User: The face I want to bind is chemically mixed. It belongs to the ubiquitin-like domain of zebrafish RanBP-type and C3HC4-type zinc finger-containing protein 1, and it offers acidic side chains, arginines, greasy and aromatic patches, and loop serines with exposed backbone. A binder has to pair charges of both signs, cover the grease and satisfy the polar groups, all in one pose. My starting point is a nanobody. Numbering runs sequentially along each chain.
Target sequence: LAVVVEDASSSCCVSVKVFPHSTIGALKQQVFSDYGFHPRVQRWVIGQSLCSDHRSLASYGVQRDGDTAFLYLISAR
Starting nanobody: DVQLQASGGGSVQAGGSLRLSCVASQNISNILNLGWYRQVPGSQRERVALILGGETDLAGSVEGRFTISRDNAKNSIYLQMNNLKPEDSAVYYCRALGSGEYWGQGTQVTVSS

Structure prediction before any mutation:
Amino acid sequence: LAVVVEDASSSCCVSVKVFPHSTIGALKQQVFSDYGFHPRVQRWVIGQSLCSDHRSLASYGVQRDGDTAFLYLISAR
Amino acid sequence: DVQLQASGGGSVQAGGSLRLSCVASQNISNILNLGWYRQVPGSQRERVALILGGETDLAGSVEGRFTISRDNAKNSIYLQMNNLKPEDSAVYYCRALGSGEYWGQGTQVTVSS
Repeated sequence: LAVVVEDASSSCCVSVKVFPHSTIGALKQQVFSDYGFHPRVQRWVIGQSLCSDHRSLASYGVQRDGDTAFLYLISAR
Repeated sequence: DVQLQASGGGSVQAGGSLRLSCVASQNISNILNLGWYRQVPGSQRERVALILGGETDLAGSVEGRFTISRDNAKNSIYLQMNNLKPEDSAVYYCRALGSGEYWGQGTQVTVSS
């Protein structure tokens, strides 16, 4: 899964290994473990959908290869 | 192709207010990511306000002073800037990120002490 990560001042593209039946919540935890971004500041967009934590990547149409997701990092409260 | 026209900048004394407007050439009601960024010469462009879906987010430096909003009927995005400080001086750019990425041309805000 190609992930375009954008914070307030920059963007970059990283590859994240995912399983299509994993939830967005699990993906947030994986990204927290690998990159240190707390799930509270993560906002995932796939296609034109702001993703819900309980839904699977497959439910947003993610397969193994060639898919792109957007991760927006917002302010911590 | 969406074109964005930014306006409302100007010169103001510290403590003053300005309202920036960004008018889109096409309907933006379905665009998920709308924002305002600012840039001082020699620095990176930085996000100060974001609308993402139904959620808004403000940079810590402007929290409580700035408000982002949208008016879908007017295809417009606004930034209300209150209690302005000299460090808020910058060129402000609106952004719409849908199927493509579109930027306004920028509007200068200058805050004098």
What holds the two together at the outset?

Reply: First, a caution: structures and binding effects alike are computed, presumably sensible guesses from a structure prediction model, and nothing here is measured. In the modelled complex, two salt bridges stand out: the binder's Arg95 (CDR3) with the target's Glu6, and the binder's Glu55 (CDR2) with the target's Arg43. Asp57 (CDR2) hydrogen-bonds to the target's Ser75, while framework Arg47 lies against Ala8. Leu32, Leu52 and Leu97 supply greasy contacts. This is the first incumbent.

User: What does a candidate with p.Leu50Tyr and p.Asp57Glu in CDR2, plus p.Leu97Asn in CDR3, do to binding?

Reply: It is predicted to weaken binding, by a large margin, so the incumbent stays. There, Asp57 packs on the target's Ile74 and Ser75 and hydrogen-bonds to both the side chain and backbone of Ser75. Leu97 packs on Tyr72, and Leu50 only grazes Ile74. For the candidate, the model finds no placement it trusts, so there are no new contacts to read. Glutamate keeps the charge of Asp57 but is longer, which may spoil a close fit; the three mutations can't be separated.

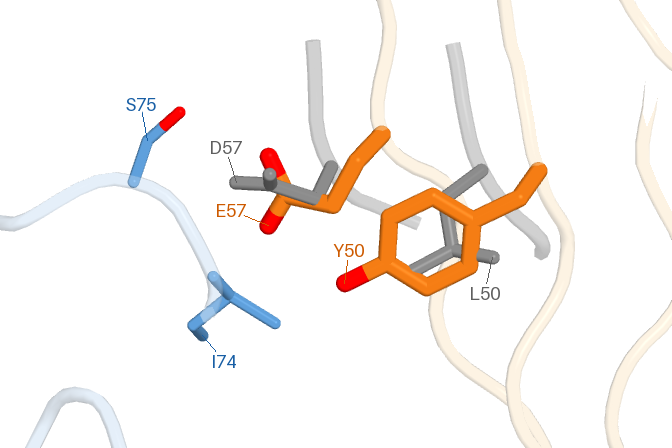
Close-up of p.Asp57Glu and p.Leu50Tyr, with the old side chains gray, the new ones orange, and the target's Ile74 and Ser75 blue. The close-ups each come from a single predicted structure, whose polar contacts are dashed; the text counts only contacts that most of the models share.

User: Is the combination of p.Leu32Tyr in CDR1 with p.Asp57Lys and p.Leu58Tyr in CDR2 expected to be affinity-enhancing or affinity-reducing?

Reply: Expected to be reducing, and strongly; the incumbent is kept. Leu32 packs on the target's Gln48, Asp57 holds Ser75, and Leu58 uses its backbone to hydrogen-bond to Ser75. The candidate yields no dependable pose. Lysine reverses the charge at position 57, which probably costs the Ser75 contacts, though the tyrosines could share the blame.

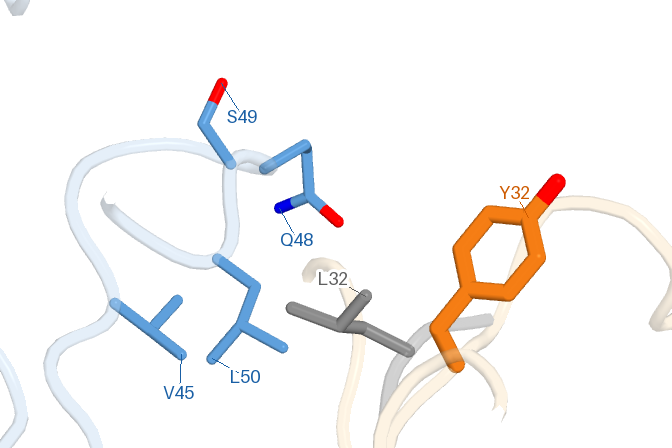
Close-up of p.Leu32Tyr, laid onto the earlier design's pose, near the target's Val45, Gln48, Ser49 and Leu50.

User: True or false: compared with the incumbent, p.Leu32Pro, p.Gly54Asp and p.Leu97Lys together change binding very little?

Reply: False; binding is predicted to improve, plainly, and this candidate becomes the incumbent. Pro32 packs on the target's Val45 as well as Gln48, and the unchanged Asn33 now packs on Tyr72. Lys97 merely grazes Phe70 and Tyr72, where Leu97 had packed on Tyr72. Asp54, like Gly54 before it, makes no steady contact. The added nonpolar contact at Val45 may help, but no single mutation earns the credit.

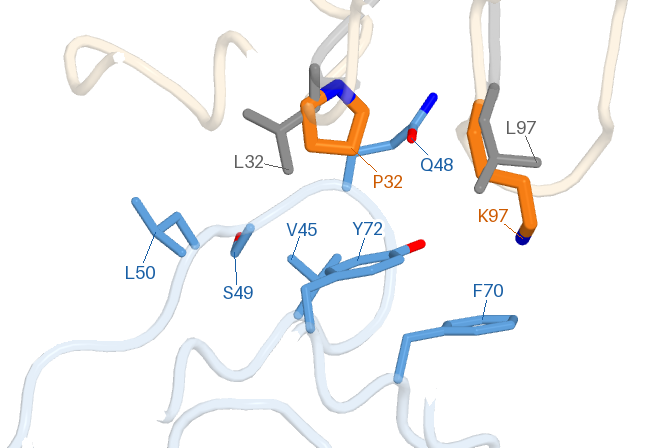
Close-up of p.Leu32Pro and p.Leu97Lys, with the target's Val45, Gln48, Ser49, Leu50, Phe70 and Tyr72.

User: Is it true, as my colleague thinks, that the candidate with p.Leu52Pro, p.Glu55Gln and p.Leu58Ile, all in CDR2, binds more poorly than the incumbent?

Reply: Yes, your colleague is right as far as the prediction goes: binding is far poorer, and the incumbent stands. Leu52 packs on the target's Arg43, Leu50 and Tyr72, Glu55 forms the salt bridge with Arg43, and Leu58 gives its backbone hydrogen bond to Ser75. None of these can be traced in the candidate, which has no reliable pose. Glutamine is neutral, so losing the charge pair with Arg43 is a likely contributor, but not a proven sole cause.

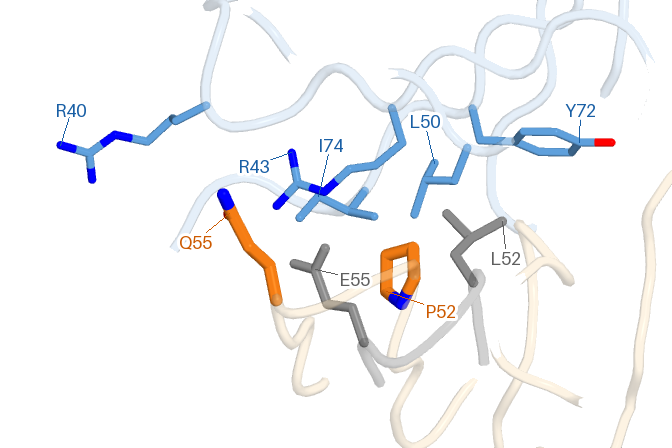
Close-up of p.Leu52Pro and p.Glu55Gln, with the target's Arg40, Arg43, Leu50, Tyr72 and Ile74.

User: Does the candidate with p.Glu55Tyr, p.Leu58Lys and p.Arg95Phe show enhanced affinity over the incumbent?

Reply: No, predicted affinity is greatly diminished, and the incumbent carries on. Glu55 pairs with the target's Arg43 and Arg95 with its Glu6; Leu58 contributes a backbone hydrogen bond to Ser75. Tyrosine and phenylalanine carry no charge, so both salt bridges lose a partner. That plausibly explains why the model can't settle on a pose, although Leu58Lys changes at the same time.

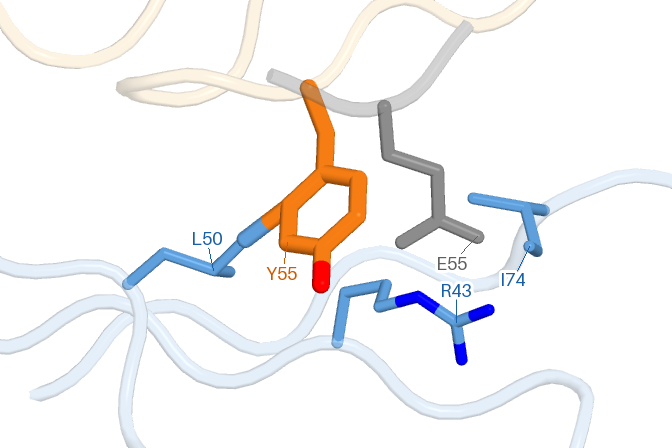
Close-up of p.Glu55Tyr, with the target's Arg43, Leu50 and Ile74.

User: What do p.Asp57Glu, p.Ala59Ser and p.Arg95Gln do to binding as a set?

Reply: They are predicted to weaken it severely, so the incumbent remains. Asp57 makes its packing and hydrogen bonds at the target's Ile74 and Ser75, Ala59 just brushes Ser75, and Arg95 bridges to Glu6. The candidate's placement is too uncertain to show what replaces them. Glutamine can't supply the positive charge that Glu6 attracts, which may matter most, but the set doesn't isolate it.

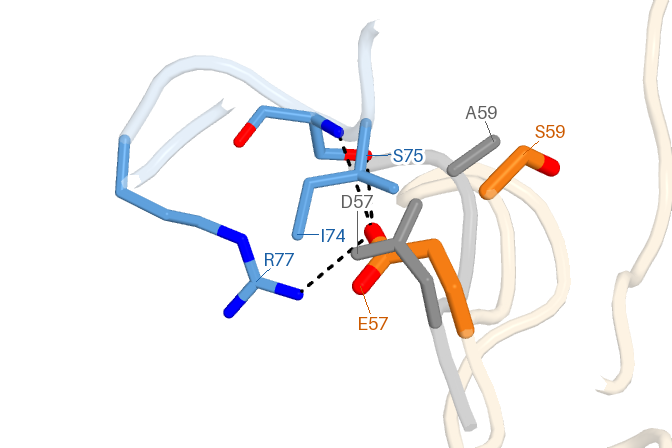
Close-up of p.Asp57Glu and p.Ala59Ser, with the target's Ile74, Ser75 and Arg77.

User: Is the candidate with p.Pro32Leu and p.Asn33Ile in CDR1, plus p.Lys97Pro in CDR3, expected to be enhancing or reducing?

Reply: Expected to be reducing, plainly though not drastically; the incumbent holds. Leu32 gives up the target's Val45 and Gln48 for Ser49 and Leu50. Ile33 keeps Tyr72 and adds Val45, while Pro97 retains only a faint touch on Tyr72. Elsewhere, Arg47 gains a salt bridge with Glu6, and the binder's Leu50 packs on Tyr72. With so much gained, the contacts don't explain the decline.

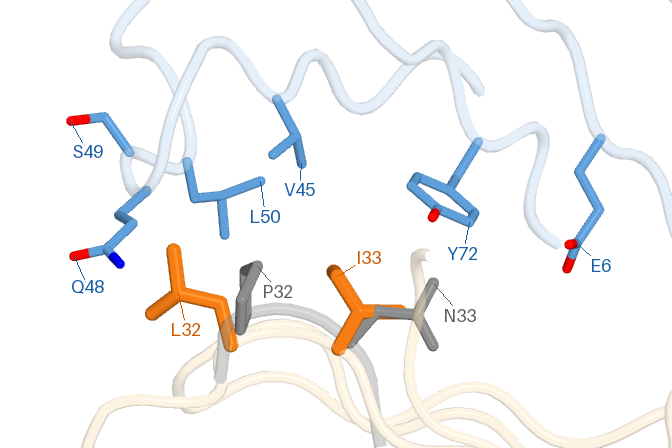
Close-up of p.Pro32Leu and p.Asn33Ile, with the target's Glu6, Val45, Gln48, Ser49, Leu50 and Tyr72.

User: True or false: p.Glu55Tyr with p.Asp57Ser changes binding very little compared with the incumbent?

Reply: False; binding is predicted to deteriorate badly, and the incumbent is unchanged. Glu55 bridges to the target's Arg43, and Asp57 packs on Ile74 and Ser75 while hydrogen-bonding to Ser75. The candidate has no trustworthy pose. Both replacements are neutral, so the loss of two negative charges is a reasonable suspect, without showing which one counts more.

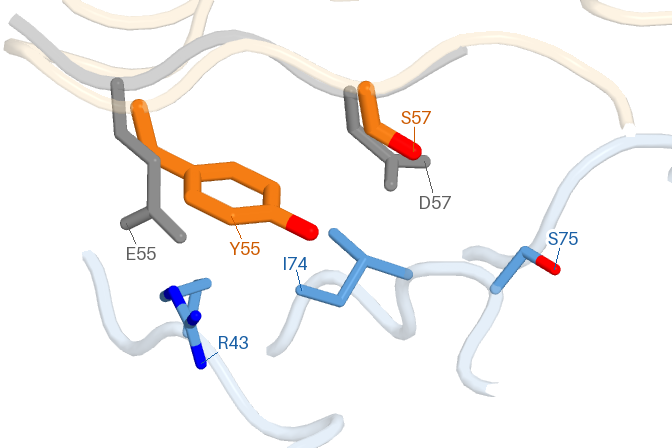
Close-up of p.Asp57Ser and p.Glu55Tyr, with the target's Arg43, Ile74 and Ser75.

User: My colleague thinks the candidate with p.Pro32Arg, p.Gly53Arg and p.Arg95Gly binds more poorly than the incumbent. Is that true?

Reply: Yes, your colleague is right; it is predicted to bind far more poorly, and the incumbent stays. Arg32 moves from the target's Val45 and Gln48 to Ser49 and Leu50. Arg53 packs on Leu50, which Gly53 only grazed. Asn33 packs on Val45 and hydrogen-bonds to Tyr72, and Tyr37 packs on Glu6. Against that, Gly95 has no steady contact, Leu52 loses Tyr72, and Leu58 loses its hydrogen bond to Ser75. The missing charge pair between position 95 and Glu6 is a likely part of the cost.

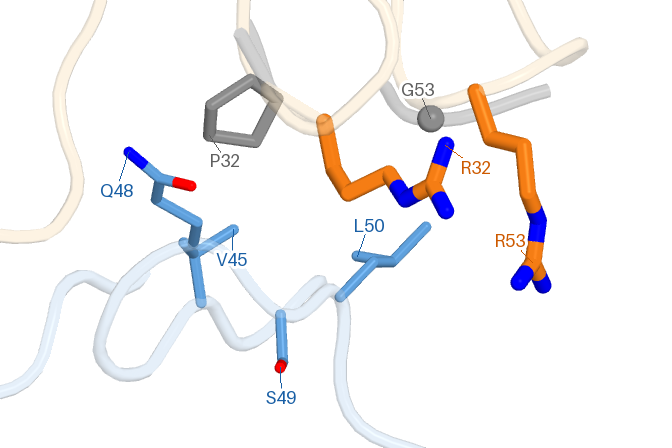
Close-up of p.Pro32Arg and p.Gly53Arg, with the target's Val45, Gln48, Ser49 and Leu50.

User: Does a candidate with p.Asn30Asp in CDR1 and p.Asp57Glu in CDR2 show enhanced affinity?

Reply: No, predicted affinity is plainly diminished, and the incumbent is retained. Asp30 grazes the target's Gln48 just as Asn30 did. Glu57 still packs on Ile74 but loses its packing on Ser75 and both hydrogen bonds there, and Leu58 loses its backbone hydrogen bond to Ser75. The longer acid seems to suit this spot less well, though Asn30Asp can't be fully excluded.

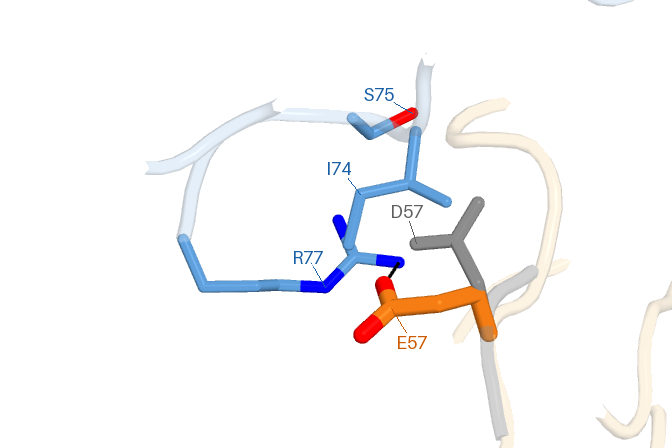
Close-up of p.Asp57Glu, with the target's Ile74, Ser75 and Arg77.

User: What does p.Leu50Ile, alone in CDR2, do to binding?

Reply: It is predicted to strengthen binding, plainly, and becomes part of the incumbent. Ile50 touches the target's Ile74 as lightly as Leu50 did. The visible gains are in CDR3: Lys97 now packs on Phe70, and Ser99 makes a backbone hydrogen bond to Gln48. The direct contact doesn't explain the improvement, so the benefit may be indirect.

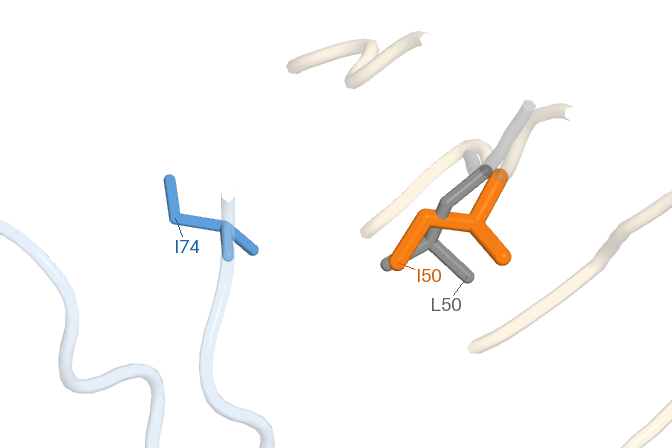
Close-up of p.Leu50Ile beside the target's Ile74.

User: Are p.Leu52Trp and p.Gly53Arg together expected to be affinity-enhancing or affinity-reducing?

Reply: Expected to be strongly reducing; the incumbent stays. Leu52 packs on the target's Arg43 and Tyr72, while Gly53 only brushes Leu50. The candidate gives no convincing pose. Both new side chains are much larger, and crowding is a plausible reason, but the pair doesn't say which is worse.

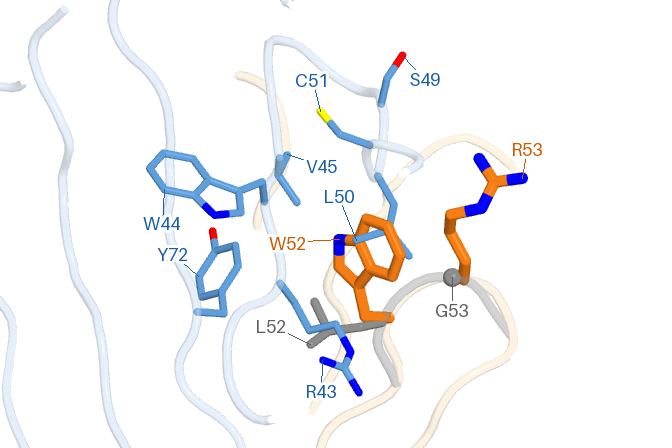
Close-up of p.Leu52Trp and p.Gly53Arg, laid onto the earlier design's pose, with the target's Arg43, Trp44, Val45, Ser49, Leu50, Cys51 and Tyr72.

User: True or false: p.Pro32Tyr on its own changes binding very little compared with the incumbent?

Reply: True; binding is predicted to hold about level, so the incumbent is not replaced. Tyr32 keeps the target's Val45 and Gln48, adds packing on Leu50 and Tyr72, and hydrogen-bonds to Tyr72. Meanwhile, Asn33 loses its packing on Tyr72. The gains and the loss may roughly cancel.

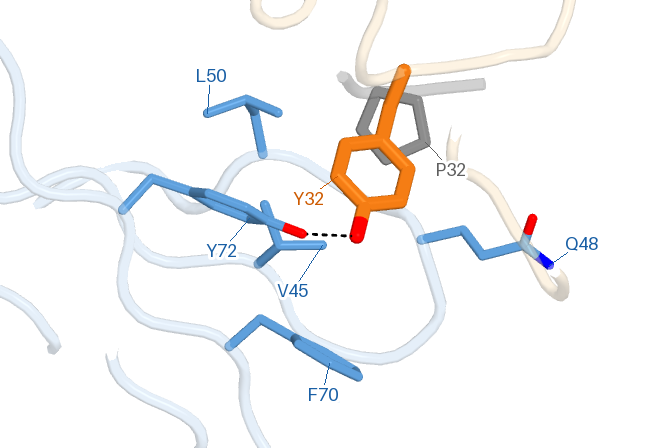
Close-up of p.Pro32Tyr, with the target's Val45, Gln48, Leu50, Phe70 and Tyr72.

User: Is it true, as my colleague thinks, that p.Arg95Phe alone makes the binder poorer than the incumbent?

Reply: Yes, your colleague is right, and the predicted loss is large; the incumbent remains. Arg95 forms a salt bridge with the target's Glu6. Phenylalanine has no charge to offer, and the model loses confidence in any pose. As this is a single mutation, the loss belongs to position 95, and the missing charge is the likely reason.

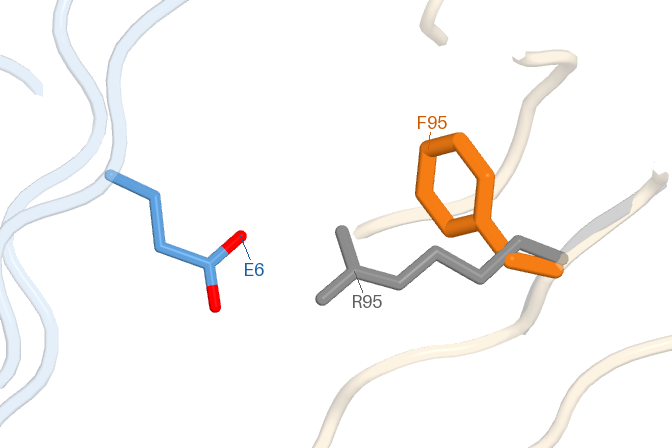
Close-up of p.Arg95Phe beside the target's Glu6.

User: Does the candidate with p.Asp57Asn, p.Leu58Tyr and p.Lys97Phe show enhanced affinity over the incumbent?

Reply: No, it is predicted to be greatly diminished, and the incumbent is kept. Asp57 secures the target's Ser75 and packs on Ile74, Leu58 hydrogen-bonds to Ser75 through its backbone, and Lys97 packs on Phe70. No reliable pose survives. Asparagine is close to aspartate in size but neutral, so the charge may matter at position 57; the other two mutations keep that uncertain.

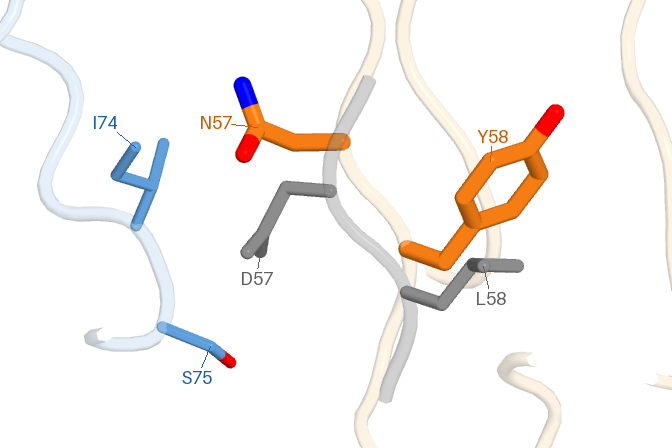
Close-up of p.Asp57Asn and p.Leu58Tyr, with the target's Ile74 and Ser75.

User: What do p.Pro32Leu and p.Leu52Ile do to binding together?

Reply: They are predicted to weaken it plainly, leaving the incumbent in place. Locally, little is lost: Leu32 keeps the target's Val45 and Gln48 and adds Ser49, and Ile52 keeps Arg43 and Tyr72 and adds Leu50. In CDR3, however, Lys97 no longer packs on Phe70, and Ser99 loses its backbone hydrogen bond to Gln48. Those losses may outweigh the local gains.

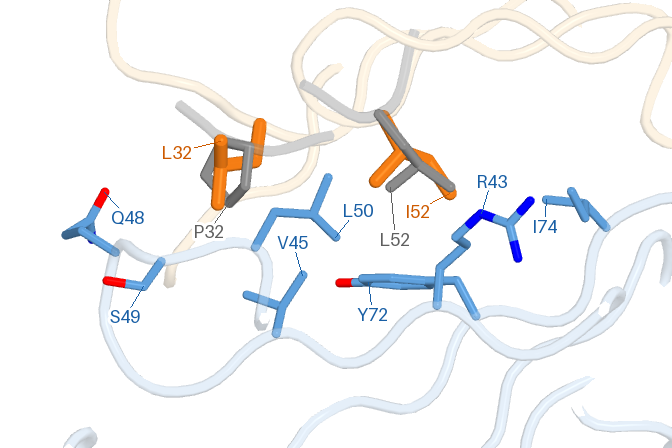
Close-up of p.Leu52Ile and p.Pro32Leu, with the target's Arg43, Val45, Gln48, Ser49, Leu50, Tyr72 and Ile74.

User: Is p.Glu55Leu, made alone, expected to be enhancing or reducing?

Reply: Expected to be reducing, by a plain margin; the incumbent stands. Leu55 packs on the target's Arg43 and Ile74, but the salt bridge with Arg43 is gone, and Ser99 loses its backbone hydrogen bond to Gln48. Greasy contact probably doesn't repay the lost charge pair.

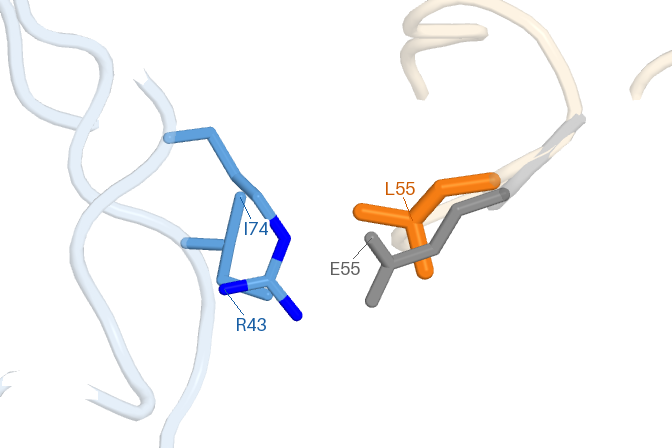
Close-up of p.Glu55Leu, with the target's Arg43 and Ile74.

User: True or false: p.Gly53Leu alone leaves binding much as it is in the incumbent?

Reply: False; binding is predicted to deteriorate sharply, and the incumbent stays. Leu53 does gain packing on the target's Ser49 and Leu50. But Pro32 loses Gln48, Lys97 loses Phe70, and Ser99 loses its backbone hydrogen bond to Gln48. The added bulk may disturb the rest of the interface.

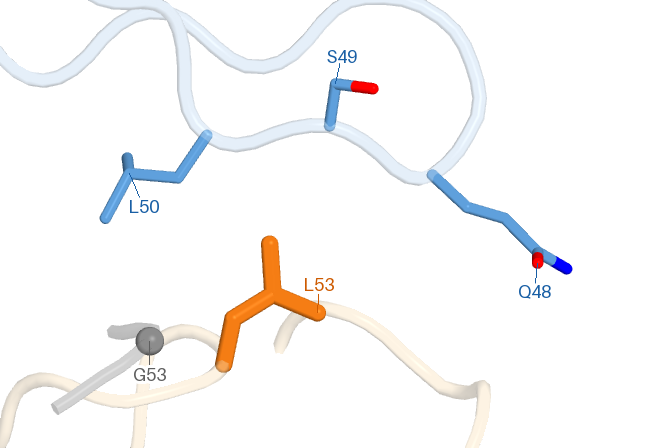
Close-up of p.Gly53Leu, with the target's Gln48, Ser49 and Leu50.

User: My colleague thinks the candidate with p.Asn33Ile in CDR1 and p.Leu58His in CDR2 binds more poorly than the incumbent. What is your opinion?

Reply: I disagree: it is predicted to bind more strongly, by a plain margin, and it becomes the incumbent. Ile33 keeps the target's Tyr72 and adds Val45, a sensible greasy match. His58 keeps the backbone hydrogen bond to Ser75. In the framework, Arg47 gains a salt bridge with Glu6 and packs on Asp7, while Tyr37 packs on Glu6. The two mutations arrive together, so their shares are unknown.

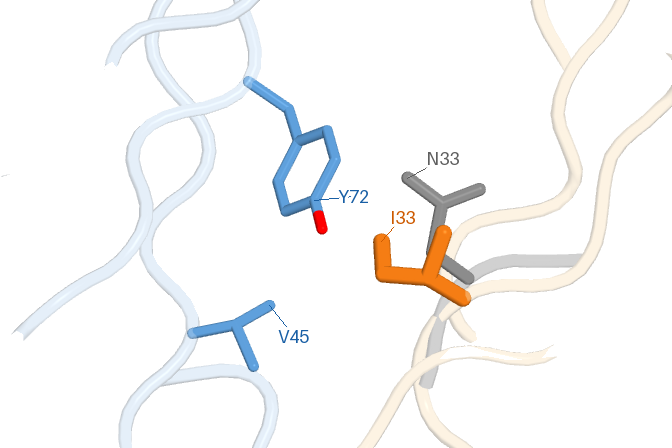
Close-up of p.Asn33Ile, with the target's Val45 and Tyr72.

User: Which design is the overall best, then, and how does it compare with the start?

Reply: This last incumbent is. It is predicted to be far better than the start, with a confident interface, and it carries p.Leu32Pro, p.Asn33Ile, p.Leu50Ile, p.Gly54Asp, p.Leu58His and p.Leu97Lys.
Final nanobody: DVQLQASGGGSVQAGGSLRLSCVASQNISNIPILGWYRQVPGSQRERVAIILGDETDHAGSVEGRFTISRDNAKNSIYLQMNNLKPEDSAVYYCRAKGSGEYWGQGTQVTVSS

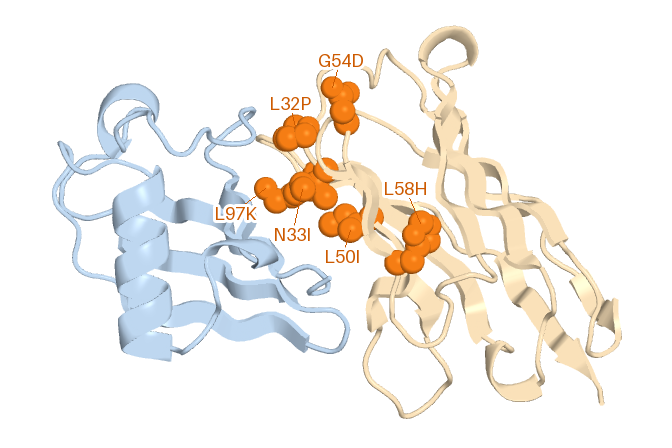
The whole final complex, with the target pale blue, the binder pale orange, and the side chains that differ from the start shown as orange spheres.

User: What does this target want from a binder?

Reply: The predictions favor charge pairs first. Keep an arginine at binder position 95 for the target's Glu6: phenylalanine alone is predicted to be very costly, and the sets containing glutamine or glycine there also fare far worse. Keep glutamate at 55 for Arg43; leucine alone already weakens predicted binding. Arg47 is never mutated, but in the final model it also pairs with Glu6.

At 57, they favor aspartate, which both packs and hydrogen-bonds at Ser75. Glutamate, lysine, serine and asparagine all appear in losing candidates, though always with other mutations.

For the greasy surface around Val45 and Tyr72, proline or tyrosine at 32 looks equally acceptable in the later background, and isoleucine at 33 appears in the best design, although it also appears in a losing set. Isoleucine at 50 helps by itself. Leucine at 52 is the safest choice so far, since proline, tryptophan and isoleucine all occur in losing combinations.

Keep 53 small: leucine alone is strongly unfavorable, and both sets with arginine there do badly. Lysine at 97 and histidine at 58 belong to winning combinations, but their own effects remain unresolved. Above all, avoid trading a charge pair for extra packing, and don't judge a mutation by its local contacts alone: several candidates gain contacts near the change and are still predicted to bind less well.